# A nanobody against a Listeria YopX domain protein

The target, a YopX protein domain-containing protein from Listeria: MIRINDLWNREELLIKNGIHFSDGSGVEVEISYYPVPDIKKGHYFSFLDVYKEDQENMTKIDVFKEIKLSNGFYCCVGEGSYGSEGFVAYLDERKNLLWVLYSETSNPFVNIMEECEGIVVAESSANFKIRLDVNKPTSLILK

The starting nanobody: QVQLVESGGGLVQPGRSLRLSCAASGYSGIYYYMAWYRQAPGKQRELVASIHIFDPPEYADSVKGRFTISRDNGKNTVYLQMNSLKPEDTAVYYCNVGFTDYWGQGTQVTVSS

Structure prediction before any mutation:
Amino acid sequence: MIRINDLWNREELLIKNGIHFSDGSGVEVEISYYPVPDIKKGHYFSFLDVYKEDQENMTKIDVFKEIKLSNGFYCCVGEGSYGSEGFVAYLDERKNLLWVLYSETSNPFVNIMEECEGIVVAESSANFKIRLDVNKPTSLILK
Amino acid sequence: QVQLVESGGGLVQPGRSLRLSCAASGYSGIYYYMAWYRQAPGKQRELVASIHIFDPPEYADSVKGRFTISRDNGKNTVYLQMNSLKPEDTAVYYCNVGFTDYWGQGTQVTVSS
């Protein structure tokens, strides 16, 4: 059975807007910044169901920045291979993926910092920022 | 590999209670999504209750108010408290984690006088 971490280790992600969790669950998330910035959460989804529907619907990713957090874990940000894609990933102390926020429309995330313990701010090349709690990434908001 | 072991089923009279447990092993990461399904003879497997670590539990209409799903944050264990059991609840109960294809043998629940 293929897992999201297998794709991550190959520098690939499924093209599915949302937060993809390492257990194979996901939450749909839509990021828009025109005419005004907005984040909408949707339904849960299954990594396996999305993968089985279209095994070719993947993007190759590039990491632009990685930081080590105060808890010893890591965050990284970057882009996909198709235009306006961006991602924010959270990794454990051995750099195994815990979750990744992927968006077809955010544009690349080019910077990330830890604002305070467990709270990160990621900056899109489209000049908006996302703030989130790494232990509850569904808490994400526009900053 | 992920293994799921369901327990706590049995034969009970209508109106009684059972508590099911499911232990997940073989995965060292975090289980964000956990759920209970059931399959009665001649029917398809159906979702009974689910819980995502960040959201309130969700329930099938047929069990709302009678069943409660919970999880142990310190263990990879999900529970189903089943109160006011009815003959219609008779089924093999299965747990699932992360929407995976891994299934255990299940635990039989039989509600009969």
């Amino acid at each position: 059975m293929i897992r999201i971490n297998d794709l991550w280790n190959r520098e690939e992600l499924l093209i599915k807007n949302g937060i993809h969790f390492s257990d194979g669950s996901g939450v749909e998330v839509e990021i828009s910044y025109y005419p005004v910035p907005d984040i909408k959460k949707g339904h849960y989804f299954s990594f396996l169901d999305v993968y089985k529907e279209d095994q070719e619907n993947m993007t190759k990713i590039d990491v632009f920045k990685e930081i080590k957090l105060s808890n010893g874990f890591y965050c990284c940000v970057g882009e996909g291979s198709y235009g306006s894609e961006g991602f924010v990933a959270y990794l454990d102390e051995r750099k195994n993926l815990l979750w990744v926020l992927y968006s077809e429309t955010s544009n690349p995330f080019v910077n990330i910092m830890e604002e305070c313990e467990g709270i990160v701010v990621a900056e899109s090349s489209a000049n908006f920022k996302i703030r989130l709690d790494v232990n509850k990434p569904t808490s994400l908001i526009l900053k | 590999q992920v293994q799921l072991v369901e327990s706590g089923g049995g034969l009970v009279q209508p109106g009684r209670s059972l508590r099911l447990s499911c232990a997940a092993s073989g995965y060292s990461g975090i289980y964000y999504y956990m759920a209970w399904y059931r399959q009665a003879p001649g029917k398809q497997r159906e979702l009974v209750a689910s819980i995502h670590i960040f959201d309130p539990p969700e329930y099938a209409d047929s069990v709302k108010g009678r069943f409660t799903i919970s999880r142990d944050n310190g263990k990879n264990t999900v529970y189903l408290q089943m109160n006011s059991l009815k003959p219609e609840d008779t089924a093999v109960y299965y747990c699932n984690v992360g929407f995976t294809d891994y299934w255990g043998q299940g635990t039989q629940v039989t509600v009969s006088s």

The site includes the target's F21 to V27 stretch, with S22 and D23 in a loop, the Y44 to S46 strand, and a patch around W99 and N135 to T138. Initially, the binder's CDR1 meets the D23 loop, CDR2 lies against F21, Y44 and the P137 region, and CDR3 covers the Y44 strand. Numbering is sequential along each chain, not by an antibody scheme.

None of these binders has been made or tested, so all structures and outcomes are predictions. Each step edits the best design so far, called the parent sequence.

## CDR1 and CDR3 side chains

Is predicted binding preserved, improved or reduced following Y27S and T100I? Reduced. Binder Y27 hydrogen-bonds to target S22 and rests on D23, while binder T100 touches target M1. Neither replacement keeps a steady contact, and binder F54 also loses target F21 and P137. Either edit could be responsible.

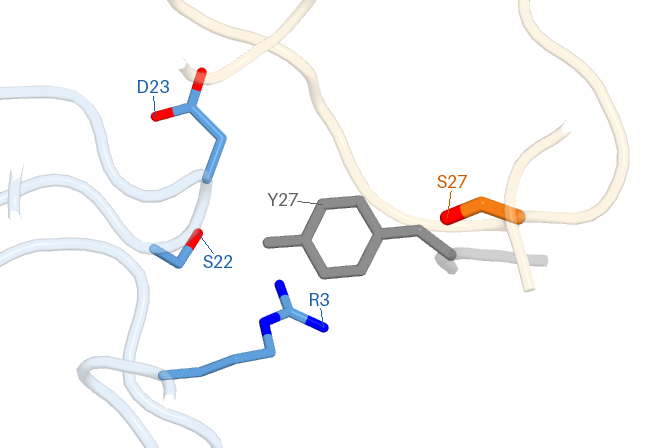
Y27S near target R3, S22 and D23, with the old side chain gray, the new one orange and target residues blue. Each close-up shows one of several predicted models, with close polar atoms joined by dashes; the text goes by what most predictions agree on, which may be fewer bonds.

Does the Y32L, F99R variant still hold onto the target as well as before? No, it is predicted to hold on far less well. In the parent sequence, binder Y32 lies against target F21 and D23, and binder F99 against target S25 and Y44 to S46. The variant cannot be placed reliably. A charged arginine may suit that uncharged patch poorly, though its effect is not isolated.

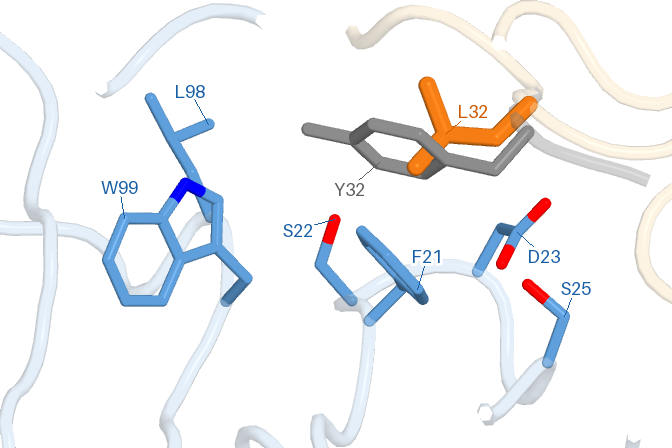
Y32L with target F21, D23 and W99.

If Y27L and Y31G were adopted, would they be worth keeping? Not especially; predicted binding barely changes, and the parent sequence stays. Leucine gives up the hydrogen bonds to target S22, while binder position 31 only grazes target D23 either way. Neither tyrosine appears essential here.

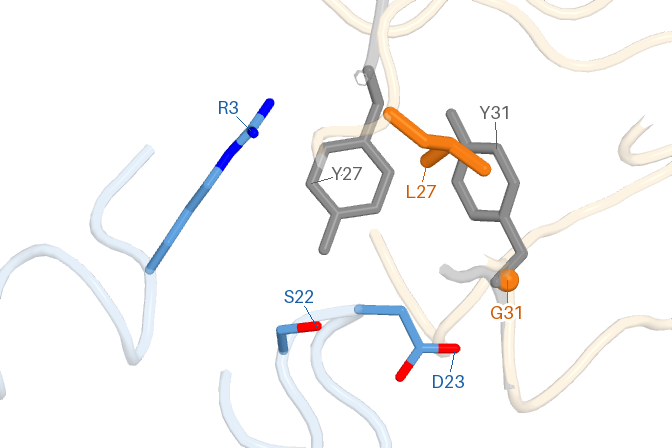
Y27L and Y31G near target R3, S22 and D23.

## Around target Y44 and D23

Is the nanobody a worse binder after D55V? Yes, it is predicted to bind worse. Valine still touches target Y44 but cannot make the aspartate's hydrogen bond to it. That loss may outweigh a new contact between binder F54 and target T138.

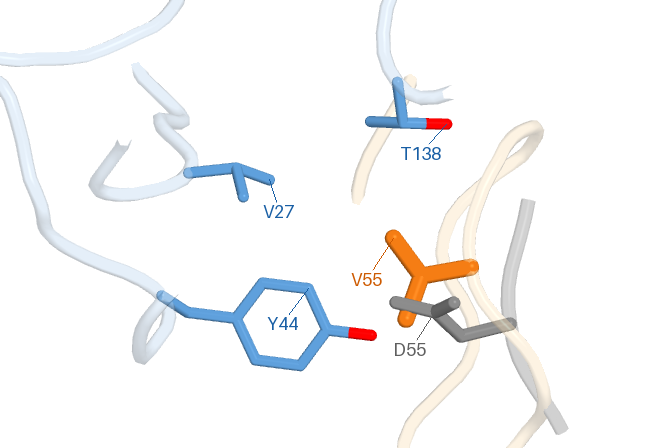
D55V beside target V27, Y44 and T138.

Is the I30T, G98V variant predicted to be the better binder? No, it is far worse. Binder I30 and G98 only brush the region around target D23, and the variant has no dependable bound model. Such faint contacts explain little, although a glycine may sit where a branched side chain cannot fit.

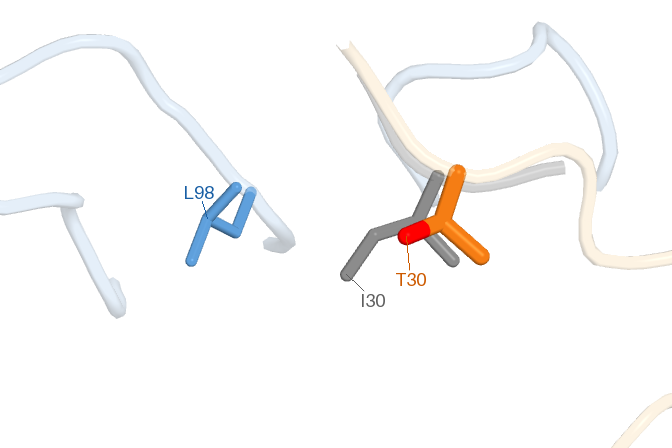
I30T with target L98.

What happens to predicted binding following S50I? It improves. Binder S50 has no lasting contact, whereas isoleucine reaches target Y44, plausibly giving the ring a nonpolar surface to lean on. Binder D55 also gains a salt bridge to target K41. S50I joins the parent sequence.

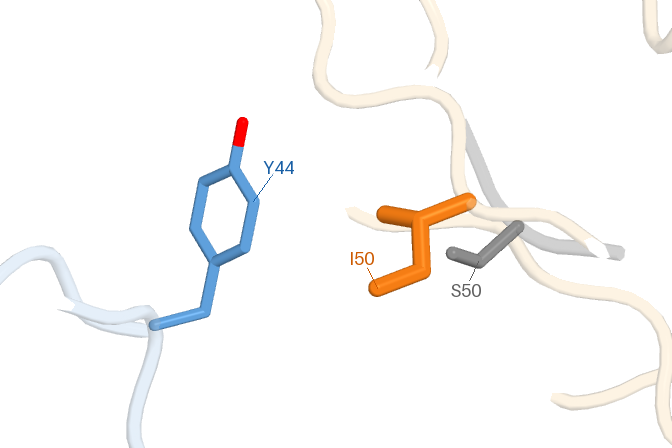
S50I beside target Y44.

Does the F99L variant hold on as well as before? Yes, about as well in the prediction. Leucine covers the same target residues as phenylalanine, S25 and Y44 to S46, so an aromatic ring seems unnecessary. New backbone hydrogen bonds link binder L99 to target S46 and binder G98 to target S25, but bring no clear gain. The parent sequence is unchanged.

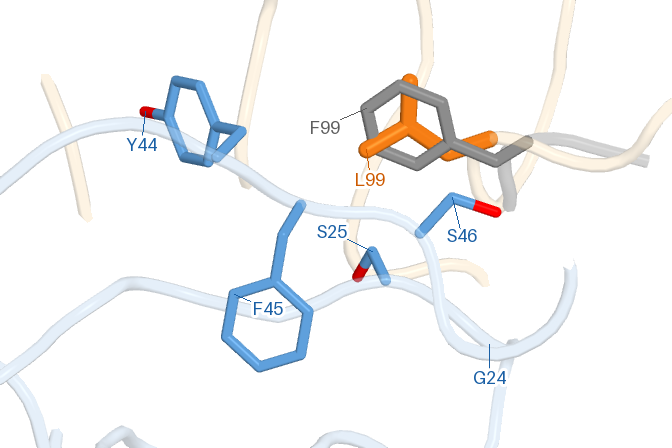
F99L against target S25, Y44, F45 and S46.

Would Y32S and D55V together be worth keeping? Yes, predicted binding improves greatly, and both enter the parent sequence. Binder S32 retains the backbone hydrogen bond to target D23 but gives up the tyrosine's packing against F21 and D23. Binder V55 trades polar links to target K41 and Y44 for contact with F21 and T138.

Nearby, binder H52 gains a hydrogen bond to target S25, and binder F54 reaches target W99 while leaving K136. Binder Y27 loses its bond to the target S22 backbone, and binder D101 its salt bridge to target K52. Removing the bulky tyrosine may let CDR2 settle around target F21. Since D55V alone fares worse in the starting design, its value seems to depend on its neighbours, and neither edit can take sole credit.

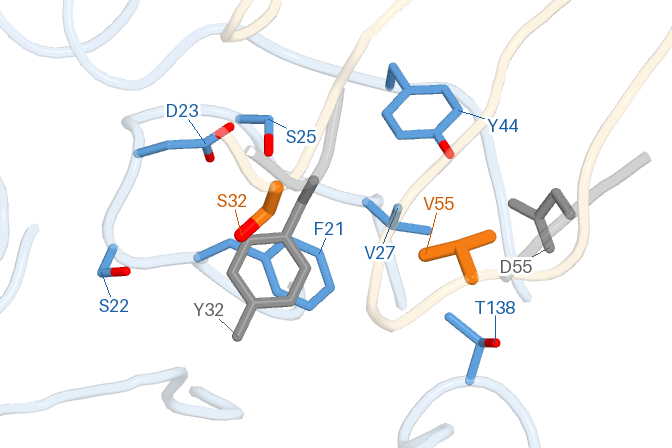
Y32S and D55V among target F21, D23, Y44 and T138.

## Facing target D23 to S25

Is the binder worse than the parent sequence after I53Y and G98Y? Yes, it is expected to bind far worse. Binder I53 only skims target N135, as binder G98 does target D23 to S25. With tyrosines at both positions, no convincing complex emerges, perhaps because the added bulk keeps the surfaces apart.

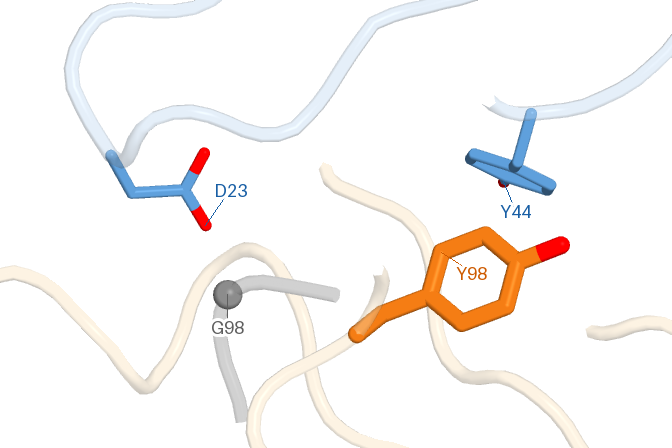
G98Y laid onto the parent's pose, near target D23 and Y44.

Is the Y31H, Y33I variant predicted to be the better binder? No, it is much worse, and its placement is uncertain. Binder Y31 touches target D23, while binder Y33 bonds to D23 through its backbone and lies across target S25 and Y44. The shorter isoleucine may fail to span those strands, though the histidine could also contribute.

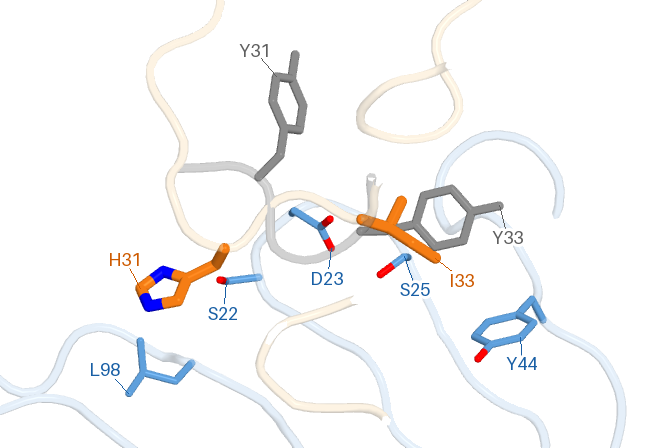
Y31H and Y33I with target D23, S25 and Y44.

Is predicted binding preserved, improved or reduced following S32G? Sharply reduced, with no reliable bound arrangement. Binder S32 bonds to target D23 through its backbone, which glycine could also do, so the contacts do not explain the result. Glycine's flexibility may unsettle the loop.

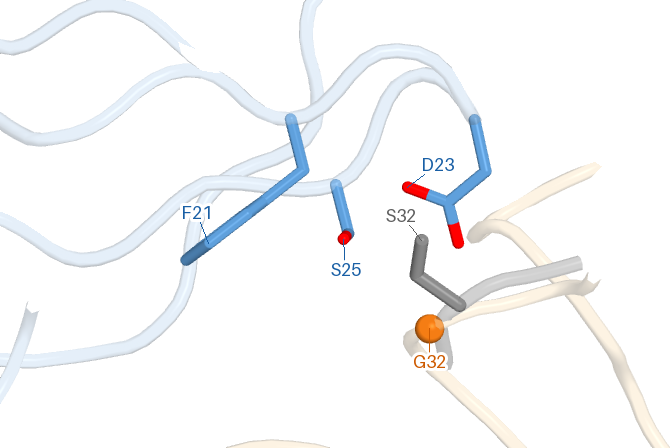
S32G near target F21, D23 and S25.

With G98Y alone, does the nanobody hold on as well as before? No, its modelled hold is far weaker. The glycine's light touch on target D23 to S25 gives way to an uncertain placement. This edit is damaging without I53Y, probably because the ring has no room.

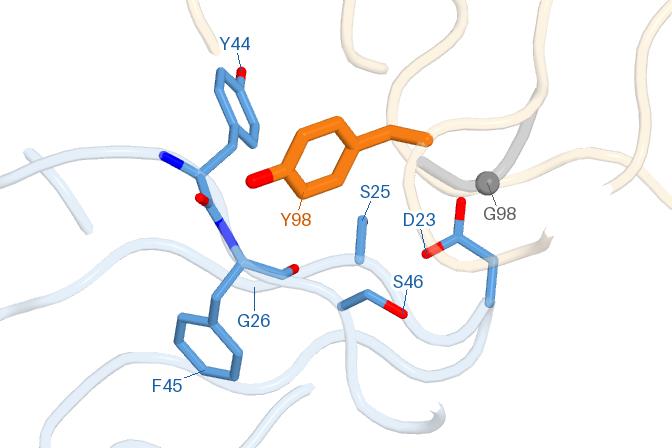
G98Y overlaid on the parent's pose, among target D23, S25 and Y44 to S46.

If S32R and I50L were adopted, would they be worth keeping? No, predicted binding declines steeply. Binder S32 bonds to target D23 and binder I50 meets target Y44, but the variant's contacts cannot be trusted. Arginine may crowd the loop, or leucine may fit Y44 differently.

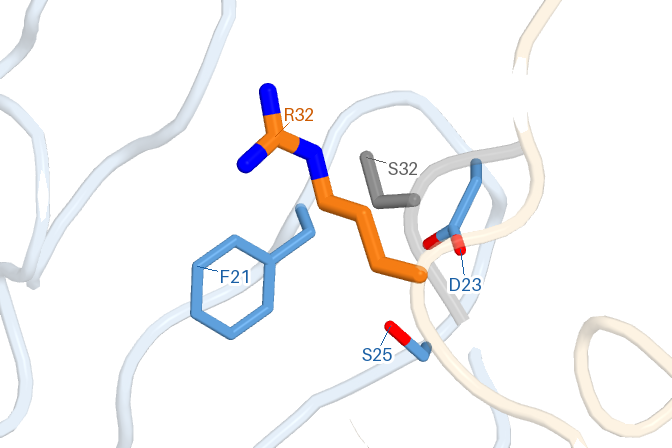
S32R near target F21, D23 and S25.

Does G98L make a worse binder than the parent sequence? Yes, far worse in the prediction, with no credible fit. Leucine fares like tyrosine in the glycine's place beside target D23 to S25, which suggests that size matters here more than aromatic character.

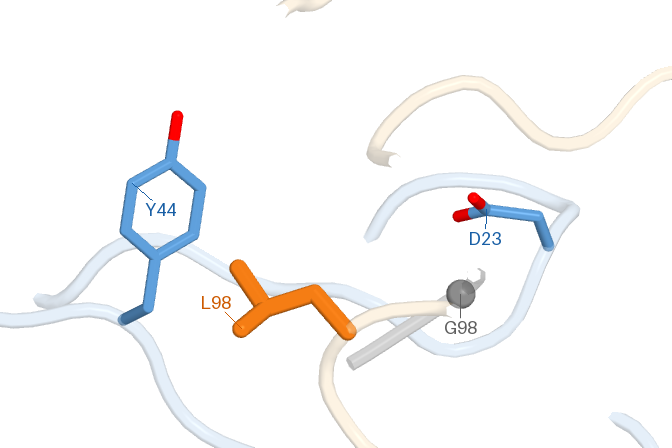
G98L placed on the parent's pose, near target D23 and Y44.

## Target F21 and the neighbouring strands

Is the F54L, F99R variant predicted to be the better binder? No, it is far worse and finds no well-defined position. Binder F54 nestles among target F21, W99, N135 and P137, a space leucine may fill poorly. However, F99R again puts a charge where phenylalanine covers the target's Y44 strand, and could account for the loss itself.

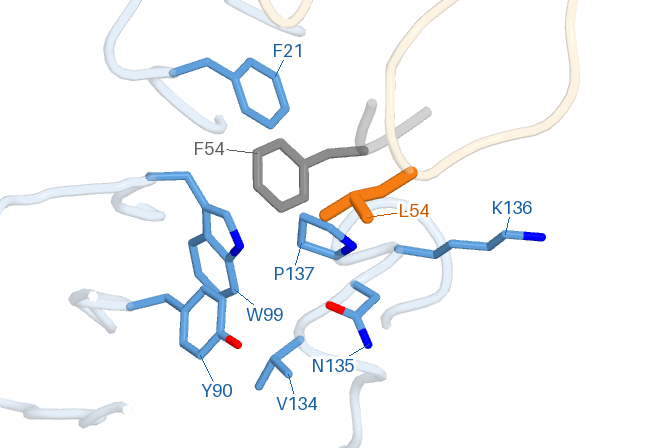
F54L laid onto the parent's pose, among target F21, W99, N135 and P137.

How does predicted binding respond to Y27L and S32T? It falls greatly, leaving no trustworthy complex. Binder Y27 now hardly meets the target, and Y27L is tolerated in an earlier pairing. Suspicion therefore falls on threonine, whose extra methyl group may disturb the backbone bond to target D23, though this is unproven.

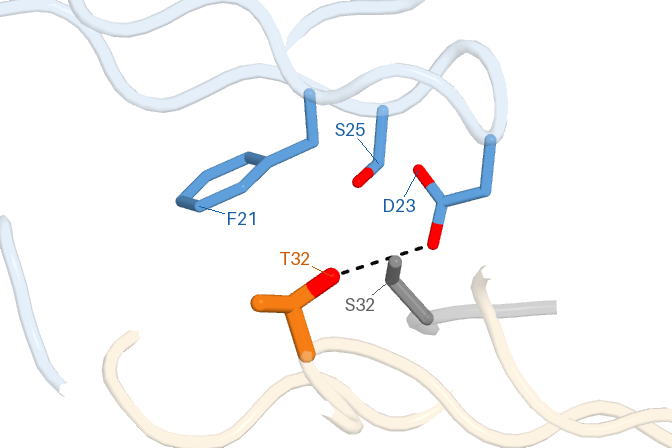
S32T near target F21, D23 and S25.

Does the P57T, F99L variant hold on as well as before? Yes, and it is predicted to hold even better. Leucine keeps the phenylalanine's contacts and adds a backbone hydrogen bond to target S46, while binder V55 gains target Y44. Binder position 57 makes no steady contact before or after, so replacing proline may act through loop shape. F99L alone is neutral in an earlier parent sequence, which leaves the credit uncertain. Both edits are carried forward.

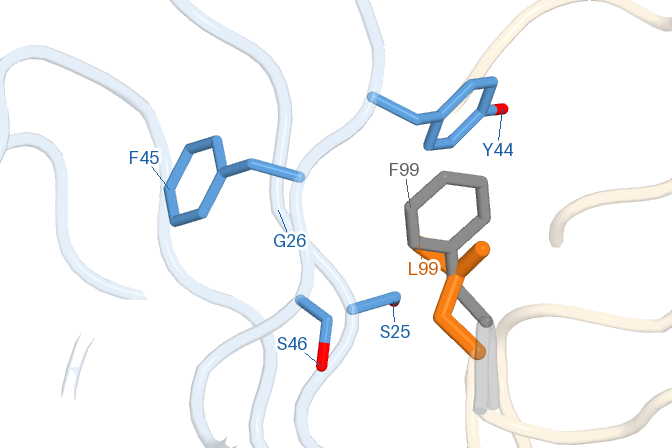
F99L beside target S25, Y44, F45 and S46.

Would Y27R and G98A be worth adopting? Not especially; computed binding is about the same, so neither is kept. Binder position 27 goes from faint contact to no steady contact. Binder A98 presses against target D23, and binder I53 gains a backbone hydrogen bond to target K136. In exchange, binder Y31 leaves target D23 and binder L99 loses its bond to target S46. A single methyl group apparently fits at position 98.

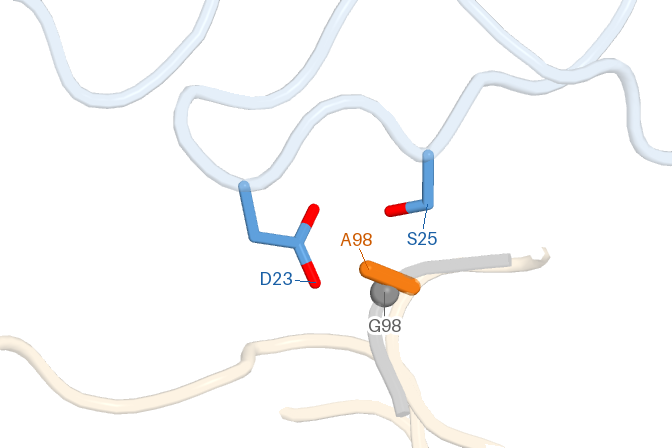
G98A beside target D23 and S25.

## The whole interface

The best design carries Y32S, S50I, D55V, P57T and F99L. Its interface is modelled with confidence, and it is predicted to bind far better than the starting nanobody.

Its sequence: QVQLVESGGGLVQPGRSLRLSCAASGYSGIYSYMAWYRQAPGKQRELVAIIHIFVPTEYADSVKGRFTISRDNGKNTVYLQMNSLKPEDTAVYYCNVGLTDYWGQGTQVTVSS

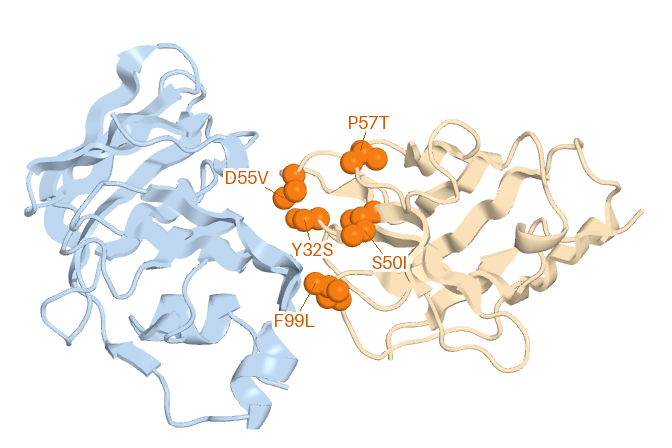
The final complex, with the target pale blue, the binder pale orange and side chains that differ from the start as orange spheres.

The predictions favor a binder that holds target D23 through the backbone of positions 32 and 33, with serine at 32 and tyrosine at 33. In CDR2, they favor nonpolar I50, F54 and V55 over the target's F21, Y44 and W99 surface, with binder H52 hydrogen-bonding to target S25. Valine at 55 is favored only in designs that also carry S32 and I50. Binder position 99 suits leucine or phenylalanine against the target's Y44 strand, with leucine plus T57 doing best.

They also favor keeping binder position 98 as small as glycine or alanine. The clearest things to avoid are bulk there and glycine at 32. Arginine at 99 and leucine, arginine or threonine at 32 look unfavorable too, as does replacing the ring at 33 or 54, though that evidence comes only from paired edits.